# Design review: a nanobody against the TFAR19-like protein of Encephalitozoon cuniculi

The starting design is a 117-residue nanobody set against a loop and neighbouring helices of an Encephalitozoon cuniculi protein annotated as similar to the apoptosis-related TFAR19. All structures and effects on binding described here come from computation, not from laboratory measurement.

Target sequence: MDQSDELIRRILDERSLEALCTLKHINKEKGEGLQNMLVQHFYATRRPIVYDEYIEIAKKMEEKSSSPVVNFKRRGSFFDLDDI

Starting nanobody: QVQLVESGGGLVQSGDSLRLSCTASGRTSGINSMGWYRQAPGKRRELVADISRDGSTKYADSVKGRFTISRDNTKDTVYLQMNSLKPEDTAVYYCNAFNLPSVESYWGKGTQVTVSS

Computed backbone of the complex, before any changes:
Amino acid sequence: MDQSDELIRRILDERSLEALCTLKHINKEKGEGLQNMLVQHFYATRRPIVYDEYIEIAKKMEEKSSSPVVNFKRRGSFFDLDDI
Amino acid sequence: QVQLVESGGGLVQSGDSLRLSCTASGRTSGINSMGWYRQAPGKRRELVADISRDGSTKYADSVKGRFTISRDNTKDTVYLQMNSLKPEDTAVYYCNAFNLPSVESYWGKGTQVTVSS
Repeated sequence: MDQSDELIRRILDERSLEALCTLKHINKEKGEGLQNMLVQHFYATRRPIVYDEYIEIAKKMEEKSSSPVVNFKRRGSFFDLDDI
Repeated sequence: QVQLVESGGGLVQSGDSLRLSCTASGRTSGINSMGWYRQAPGKRRELVADISRDGSTKYADSVKGRFTISRDNTKDTVYLQMNSLKPEDTAVYYCNAFNLPSVESYWGKGTQVTVSS
């Protein structure tokens, strides 16, 4: 058993752990990413993570991956539409 | 290594108040936070309120504004003041102590809180 997996079982409540295990089965990459964020959060706070916090952290992960905030502007390709 | 003794549970009516207390004994120097969890029949144990050594608090959304956690540092004791109780608050309430650096939790035996409508 991985030390990270051991830690996550000790710091999550039952509902959060069940939700994380489910996510890891559905999408391993997303599940491992969320677990890493949860571990980082624990090191910052030094307190167990409860379901409300789990949900907030999961929302942050989704916002990063699906955010439409694209700060690129292709000056050459868009600005030909610029008026006149 | 840490023993937790709860008190203050009981049967009350909707709208009533109760105060729970929990005293830690044993090797208490590692306690980083203490708090309360609850478990209703058929449900998972969930956080109610938690208070860290530095005094910062957490609350479940369902109890914010109604419950207040506090601690007496001189006695390793935490209190949960529960106001405006609802039938949904019916559960066994467990005291918890979270220890660092060991990353270990200690639990009390629980005290029943029953809120009738």

Residues are numbered sequentially along each chain, not by an antibody scheme.

The interface centres on the target's loop from Arg46 to Val50. In the nanobody's CDR2, Asp50, Ser52, Ser56 and Lys58 surround target Arg47, while Asn32 of CDR1 hydrogen-bonds to the backbone of target Arg46. From CDR3, Phe98, Leu100 and Val103 cover a patch formed by the target's Leu7, Arg10, Phe42, Arg46, Arg47 and Pro48, and Glu104 pairs with target Arg10. Framework Arg44 forms a salt bridge with target Glu18, and framework Leu47 rests on target Val50.

Each mutant is built on the best design so far and compared with it. All replacements are in the nanobody.

## 1. Leu100Gly

The computed verdict on Leu100Gly is that it is detrimental. Leu100, in CDR3, lies against target Arg46, and with glycine there the model finds no reliable placement for the nanobody. Losing that packing while loosening the loop is a plausible cost in this sequence. The starting design stays.

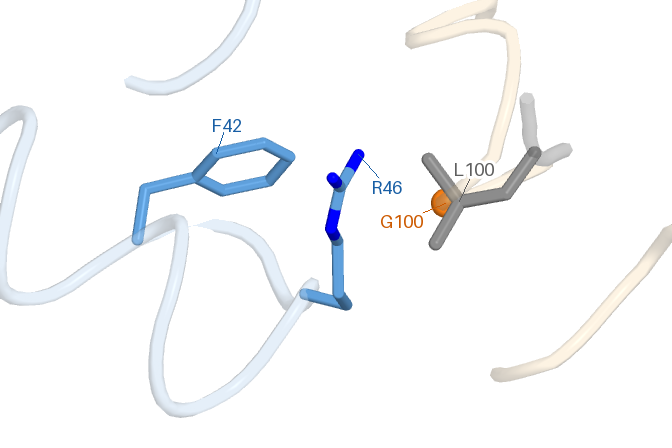
Leu100Gly beside target Phe42 and Arg46, with the old side chain in gray, the new residue in orange and the target's residues in blue. Each close-up shows one of several predicted models, with close polar atoms joined by dashes; the discussion ignores those that don't recur across predictions.

## 2. Pro101Phe

The takeaway for Pro101Phe is that predicted binding deteriorates sharply. Pro101 of CDR3 has no consistent contact with the target, yet the mutant cannot be docked with confidence. Contacts do not explain this, though exchanging proline for a bulky aromatic next to Leu100 may disturb the loop's shape.

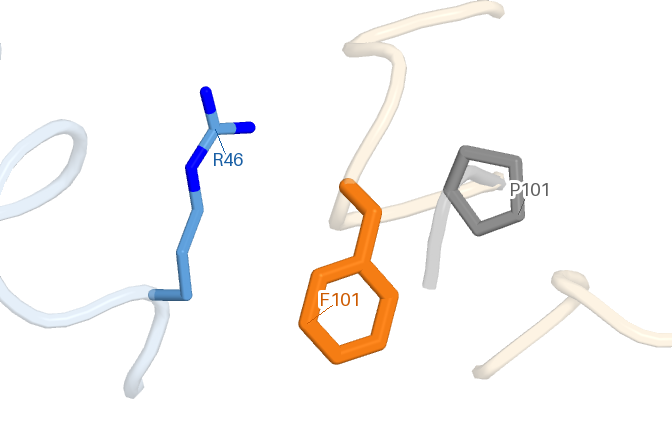
Pro101Phe near target Arg46.

## 3. Ser52Thr/Lys58Ile

It would seem that Ser52Thr/Lys58Ile leaves predicted affinity much lower. Both CDR2 residues lie against target Arg47, and Lys58 also hydrogen-bonds to the backbone of target Pro48 and forms a salt bridge with Glu53. Isoleucine can supply neither polar link, and threonine adds a methyl group beside Arg47. No convincing complex emerges, and this mutant alone cannot say which replacement is responsible.

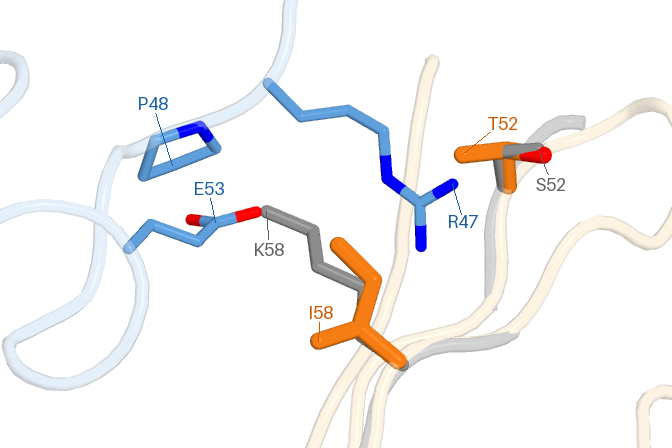
Ser52Thr/Lys58Ile laid onto the earlier design's pose, with target Arg47, Pro48 and Glu53.

## 4. Phe98Met

Where Phe98Met is made, modelled affinity falls steeply. The CDR3 ring of Phe98 sits against target Phe42, Arg47 and Pro48, and the methionine mutant has no dependable pose. Methionine is hydrophobic too, so the result suggests that this patch needs the flat, rigid shape of the ring.

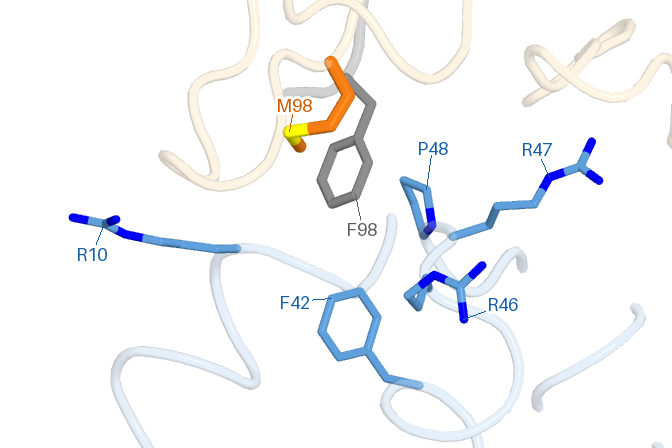
Phe98Met laid onto the earlier design's pose, among target Arg10, Phe42, Arg46, Arg47 and Pro48.

## 5. Leu100Phe

The Leu100Phe mutant's engagement with the target is predicted to intensify. Leucine reaches only target Arg46, whereas phenylalanine keeps that contact and extends to Phe42 and Tyr43. The broader aromatic packing seems to outweigh the loss of a hydrogen bond between the nanobody's Ser102 backbone and target Arg10. This becomes the best design so far.

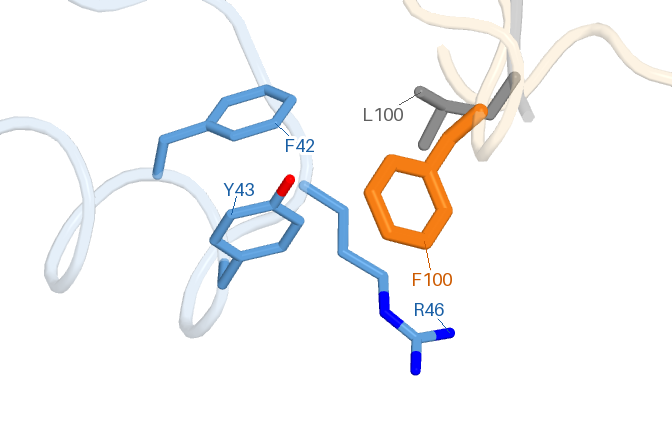
Leu100Phe with target Phe42, Tyr43 and Arg46.

## 6. Pro101Phe

Assessed on the Phe100 design, Pro101Phe is predicted to be strongly detrimental. The proline still has no stable hold on the target, and replacing it again leaves the complex uncertain. With no contact to account for the drop, one possibility is that the loop cannot accommodate two large side chains in a row.

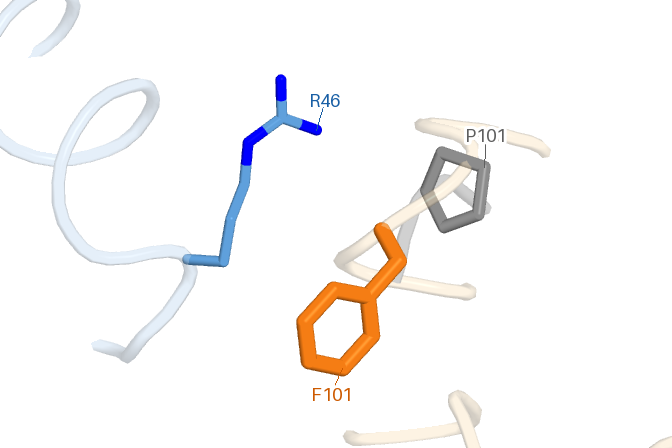
Pro101Phe shown with target Arg46.

## 7. Lys58Ile

For Lys58Ile alone, the takeaway is a large deterioration in computed binding. The model cannot settle on a pose once the lysine's links to target Glu53 and the Pro48 backbone are removed. They appear to be worth more than any relief from moving a positive charge away from target Arg47. This replacement could account for mutant 3 by itself, leaving the effect of Ser52Thr unknown.

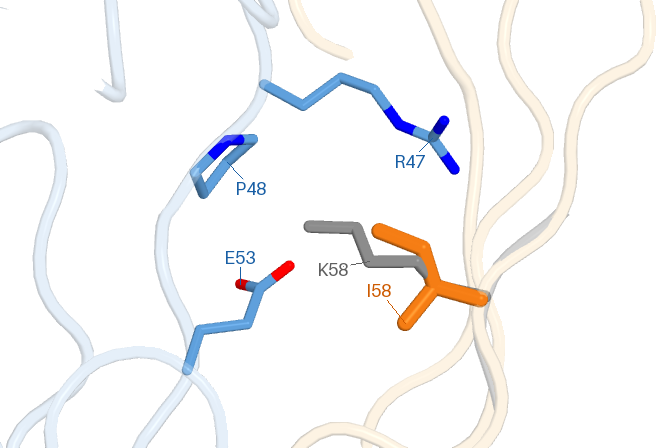
Lys58Ile laid onto the earlier design's pose, with target Arg47, Pro48 and Glu53.

## 8. Thr57Ala/Phe100Gly

Thr57Ala/Phe100Gly would seem to leave predicted affinity higher. Position 57 in CDR2 only grazes target Arg47, before and after. Gly100 gives up the ring's packing on target Phe42, Tyr43 and Arg46, keeping just a light touch on Phe42 and Arg46.

The gains lie elsewhere. The nanobody's Ser33 now meets target Arg47, and framework Arg45 forms backbone hydrogen bonds with target Glu14, although Arg44 leaves target Arg15. The smaller residues may let the nanobody seat itself differently. Glycine at 100 was unfavourable with Thr57 in mutant 1, which points to a role for Ala57, but Thr57Ala is not tested alone. Both replacements enter the best design so far.

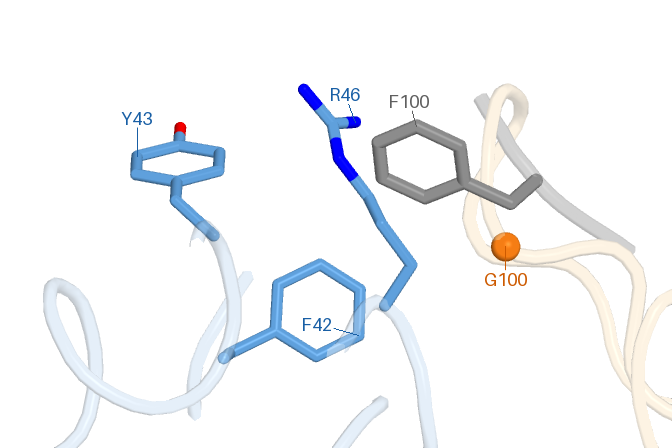
The Phe100Gly replacement with target Phe42, Tyr43 and Arg46.

## 9. Ser56Arg/Phe98Tyr

With Ser56Arg/Phe98Tyr, expected affinity drops a long way. The backbone of Ser56 hydrogen-bonds to target Arg47, and Phe98 now nestles among target Phe42, Arg46, Arg47 and Pro48. The mutant yields no trustworthy complex. Arginine could bring like charges together, and tyrosine could push a hydroxyl into a snug site, but the two effects cannot be separated.

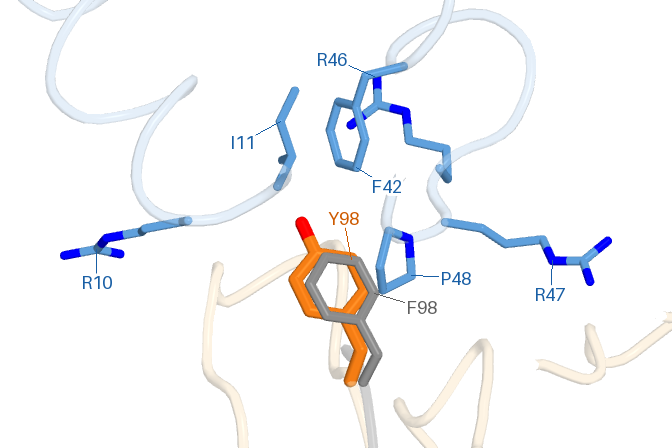
Phe98Tyr laid onto the earlier design's pose, among target Arg10, Ile11, Phe42, Arg46, Arg47 and Pro48.

## 10. Gly100Ser

The Gly100Ser mutant's modelled engagement fades markedly. Serine makes firmer contact with target Arg46 than glycine does, but the nanobody's Phe98 comes away from Arg46 and Arg47, and Ser33 also loses Arg47. Since the much larger phenylalanine was favoured here earlier, size alone is not the explanation. The present arrangement may depend on glycine, with serine disturbing it and offering no aromatic packing in return.

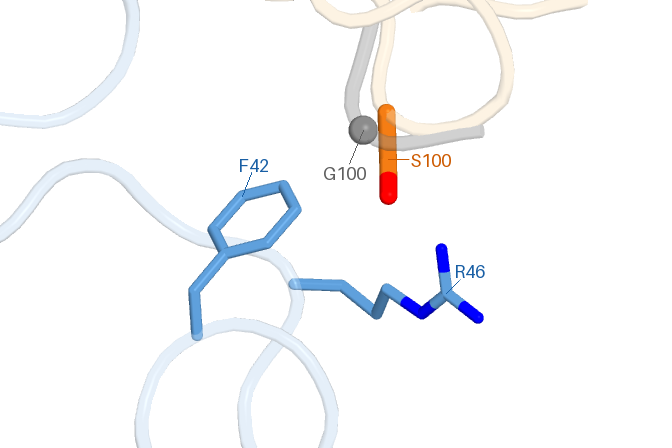
Gly100Ser with target Phe42 and Arg46.

## 11. Ser56Arg/Val103Tyr

The computed verdict on Ser56Arg/Val103Tyr is that it is highly detrimental. Val103 in CDR3 fits against target Leu7, Arg10 and Phe42, and its backbone hydrogen-bonds to Arg10. Tyrosine may be too large for that space, while Arg56 again puts a positive charge near target Arg47. The nanobody has no clear placement, and either replacement could be the cause.

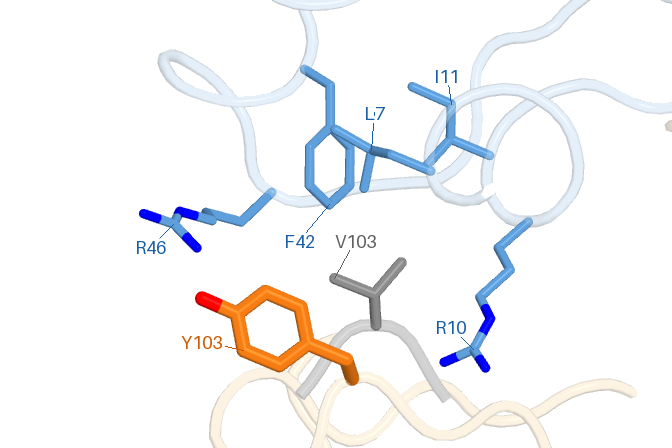
Val103Tyr laid onto the earlier design's pose, with target Leu7, Arg10, Ile11, Phe42 and Arg46.

## 12. Asp50Tyr/Phe98Trp

The takeaway for Asp50Tyr/Phe98Trp is that predicted binding deteriorates greatly. Asp50 in CDR2 holds target Arg47 through a salt bridge and a backbone hydrogen bond, and tyrosine removes its charge. Tryptophan enlarges the ring that lies against target Phe42, Arg46, Arg47 and Pro48. The model offers no secure pose, and the loss cannot be assigned to either replacement.

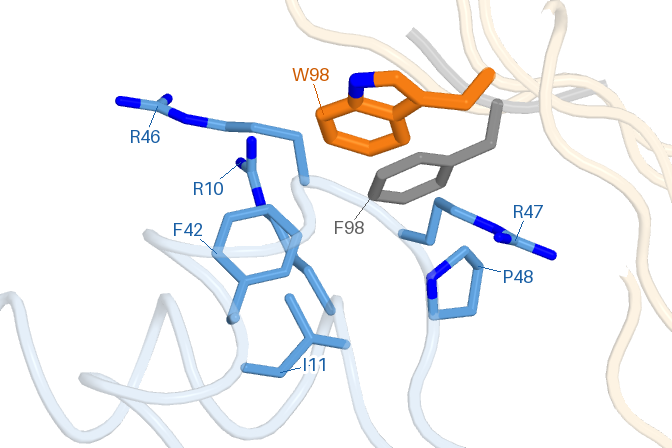
Phe98Trp laid onto the earlier design's pose, among target Arg10, Ile11, Phe42, Arg46, Arg47 and Pro48.

## 13. Lys58Ile

On the Ala57/Gly100 design, Lys58Ile appears to leave computed affinity far lower. Lys58 still links to target Glu53 and the Pro48 backbone, and isoleucine again leaves the docking unresolved. The same result in a different sequence strengthens the inference that this position needs lysine's reach and charged tip.

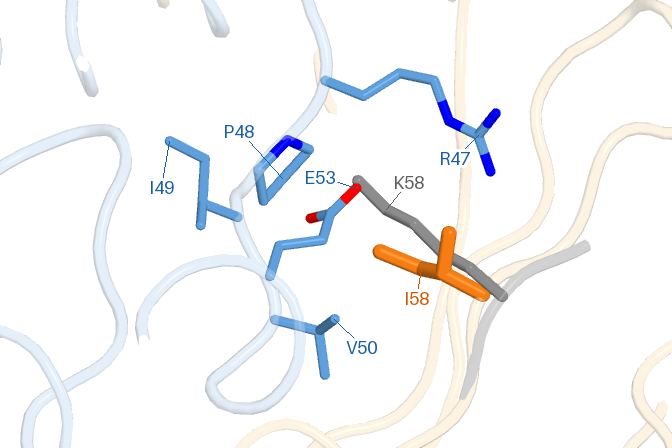
Lys58Ile laid onto the earlier design's pose, with target Arg47, Pro48, Ile49, Val50 and Glu53.

## 14. Val103Leu

Where Val103Leu is made, predicted affinity slips badly. Leucine abandons valine's place against target Leu7, Arg10 and Phe42 and lies on Tyr43 and Arg46 instead. The nanobody shifts with it: Arg45 loses its hydrogen bonds to target Glu14, and Arg44 leaves Glu14 and nears the like-charged target Arg9. New contacts from Asp50 to target Pro48 and from Lys58 to target Val50 do not compensate. The original site seems to have room only for a compact side chain.

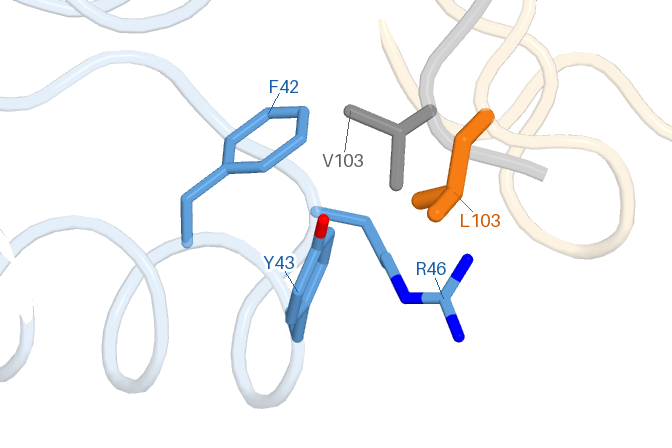
Val103Leu with the old binder laid onto the new pose, beside target Phe42, Tyr43 and Arg46.

## 15. Ala57Gln

The Ala57Gln mutant's engagement with the target is expected to fade substantially. Glutamine, like alanine, merely brushes target Arg47, so local contacts do not explain the change. Elsewhere, Ser33 loses target Arg47, Arg45 loses its backbone-to-backbone bond with target Glu14, and Leu47 loses a backbone hydrogen bond to target Asp13. A small residue at 57 may help the whole nanobody sit properly.

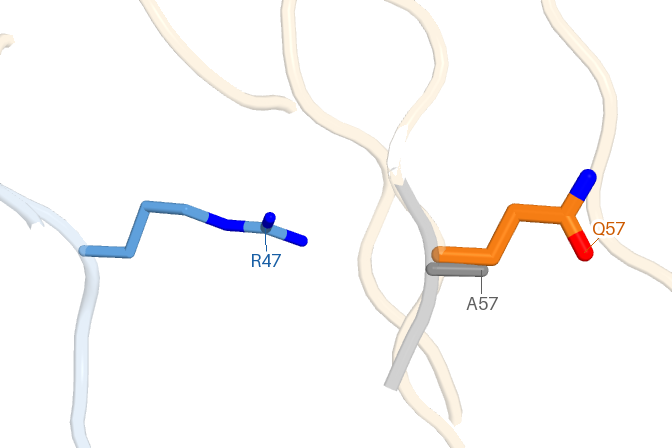
Ala57Gln beside target Arg47.

## 16. Pro101Phe

Assessed on the Ala57/Gly100 design, Pro101Phe is predicted to be beneficial. Proline here only skims target Arg46, whereas phenylalanine rests against it, and an aromatic face is a good partner for arginine. The nanobody's Arg44 also regains target Arg15, while Ser33 lets go of target Arg47.

The same replacement was strongly disfavoured beside Leu100 and Phe100. Gly100 may provide the space or flexibility the ring needs, though Ala57 also distinguishes this background. This mutant becomes the best design so far.

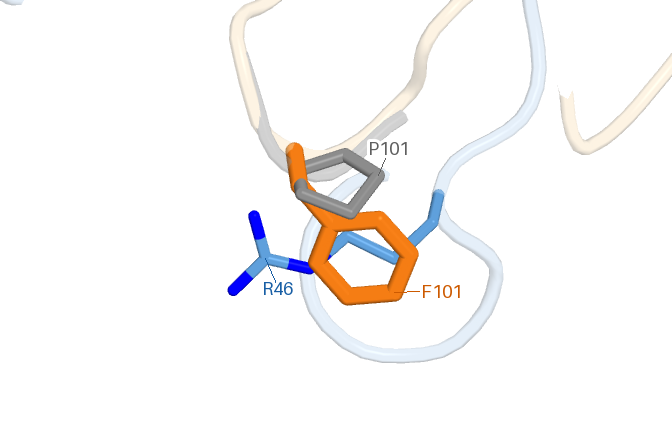
Pro101Phe and target Arg46.

## 17. Gly30Ser

The takeaway for Gly30Ser is that modelled binding holds about steady. Neither glycine nor serine at this CDR1 position makes lasting contact with the target, so the added hydroxyl has no evident partner there. The replacement is not carried forward.

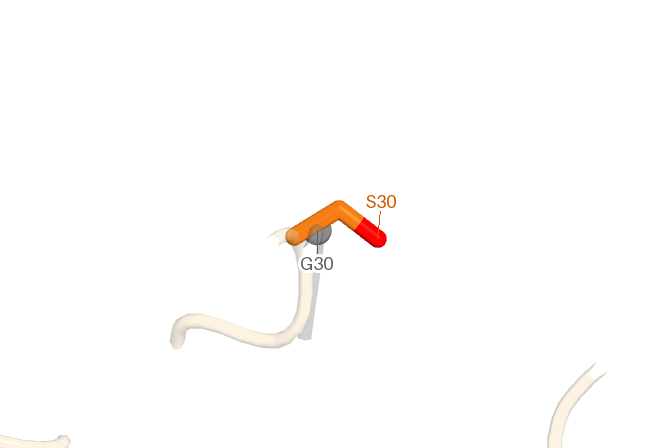
Gly30Ser, with no target residue close enough to be drawn.

## 18. Gly30Ser/Glu104Leu

It would seem that Gly30Ser/Glu104Leu leaves predicted affinity roughly where it was. Ser30 stays clear of the target. Glu104 in CDR3 no longer has the salt bridge it made in the starting design, so there is little to lose, and leucine only just reaches target Arg10. Framework Arg44 and Arg45 give up packing on target Arg15 and Glu14 respectively, at no clear net cost. Neither replacement is kept.

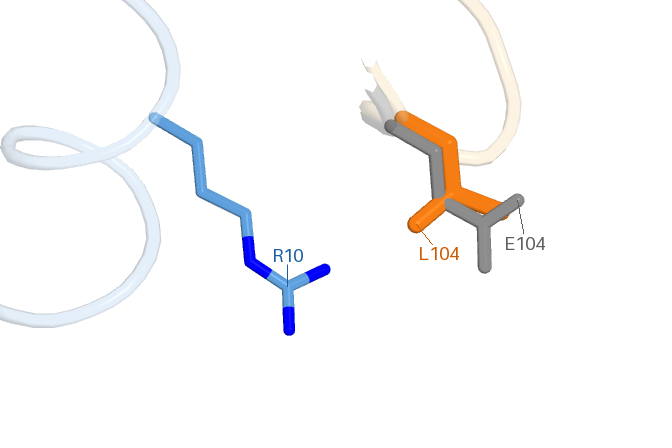
The Glu104Leu replacement beside target Arg10.

## 19. Asn99Asp

Where Asn99Asp is made, computed affinity is essentially preserved. Although it lies between Phe98 and Gly100 in CDR3, position 99 has no persistent target contact as either residue. The new negative charge finds no partner among the target's arginines, and Asn99 stays.

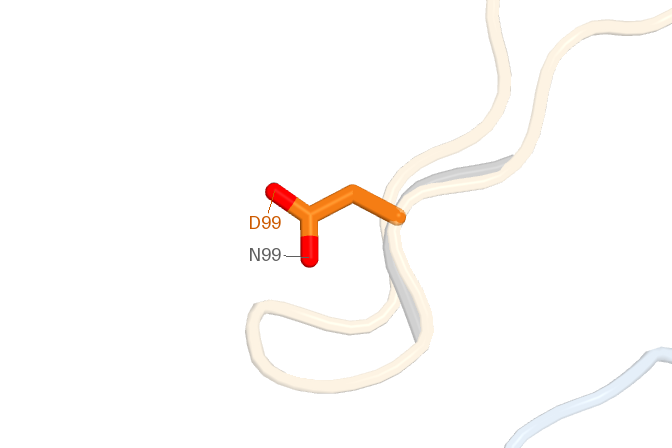
Asn99Asp, with no target residue near enough to be drawn.

## The best design and what this target wants

The best design overall is mutant 16, which differs from the start by Thr57Ala/Leu100Gly/Pro101Phe. Its modelled interface is confident, and its predicted binding is far better than that of the starting design.

Final nanobody: QVQLVESGGGLVQSGDSLRLSCTASGRTSGINSMGWYRQAPGKRRELVADISRDGSAKYADSVKGRFTISRDNTKDTVYLQMNSLKPEDTAVYYCNAFNGFSVESYWGKGTQVTVSS

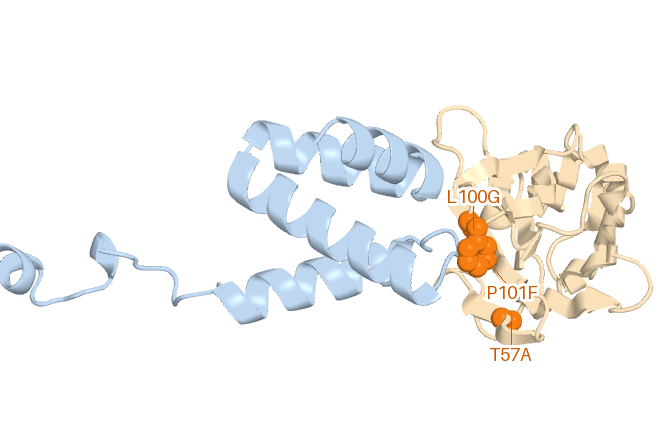
The whole final complex, with the target in pale blue, the nanobody in pale orange and the side chains that differ from the start as orange spheres.

The predictions favour a polar cradle for target Arg47, formed by the nanobody's Asp50, Ser52 and Ser56, with a long, positively charged side chain at 58 to reach target Glu53 and the Pro48 backbone. Lys58 has the firmest support, since the other three were replaced only in combinations. In CDR3, they favour phenylalanine at 98 against target Phe42, Arg47 and Pro48, and a compact valine at 103 against target Leu7, Arg10 and Phe42.

Target Arg46 is best served by glycine at 100, whose backbone hydrogen-bonds to it, followed by an aromatic ring at 101, in a design with a small alanine at 57. These choices should be treated as a set, because Gly100 and Phe101 are each disfavoured when placed alone in the starting design.

The favoured pose also uses the framework: Arg44 pairs with target Glu18, the Arg45 backbone bonds to target Glu14, and Leu47 contacts target Asp13, Pro48 and Val50. These positions were not mutated, but several of their contacts disappear in mutants with much weaker predicted binding.

The predictions argue against isoleucine at 58, methionine at 98, serine at 100, leucine at 103 and glutamine at 57. Arginine at 56 and larger aromatics at 50, 98 or 103 are suspect, though seen only in pairs. Positions 30, 99 and 104 tolerate the replacements tried but offer no predicted gain.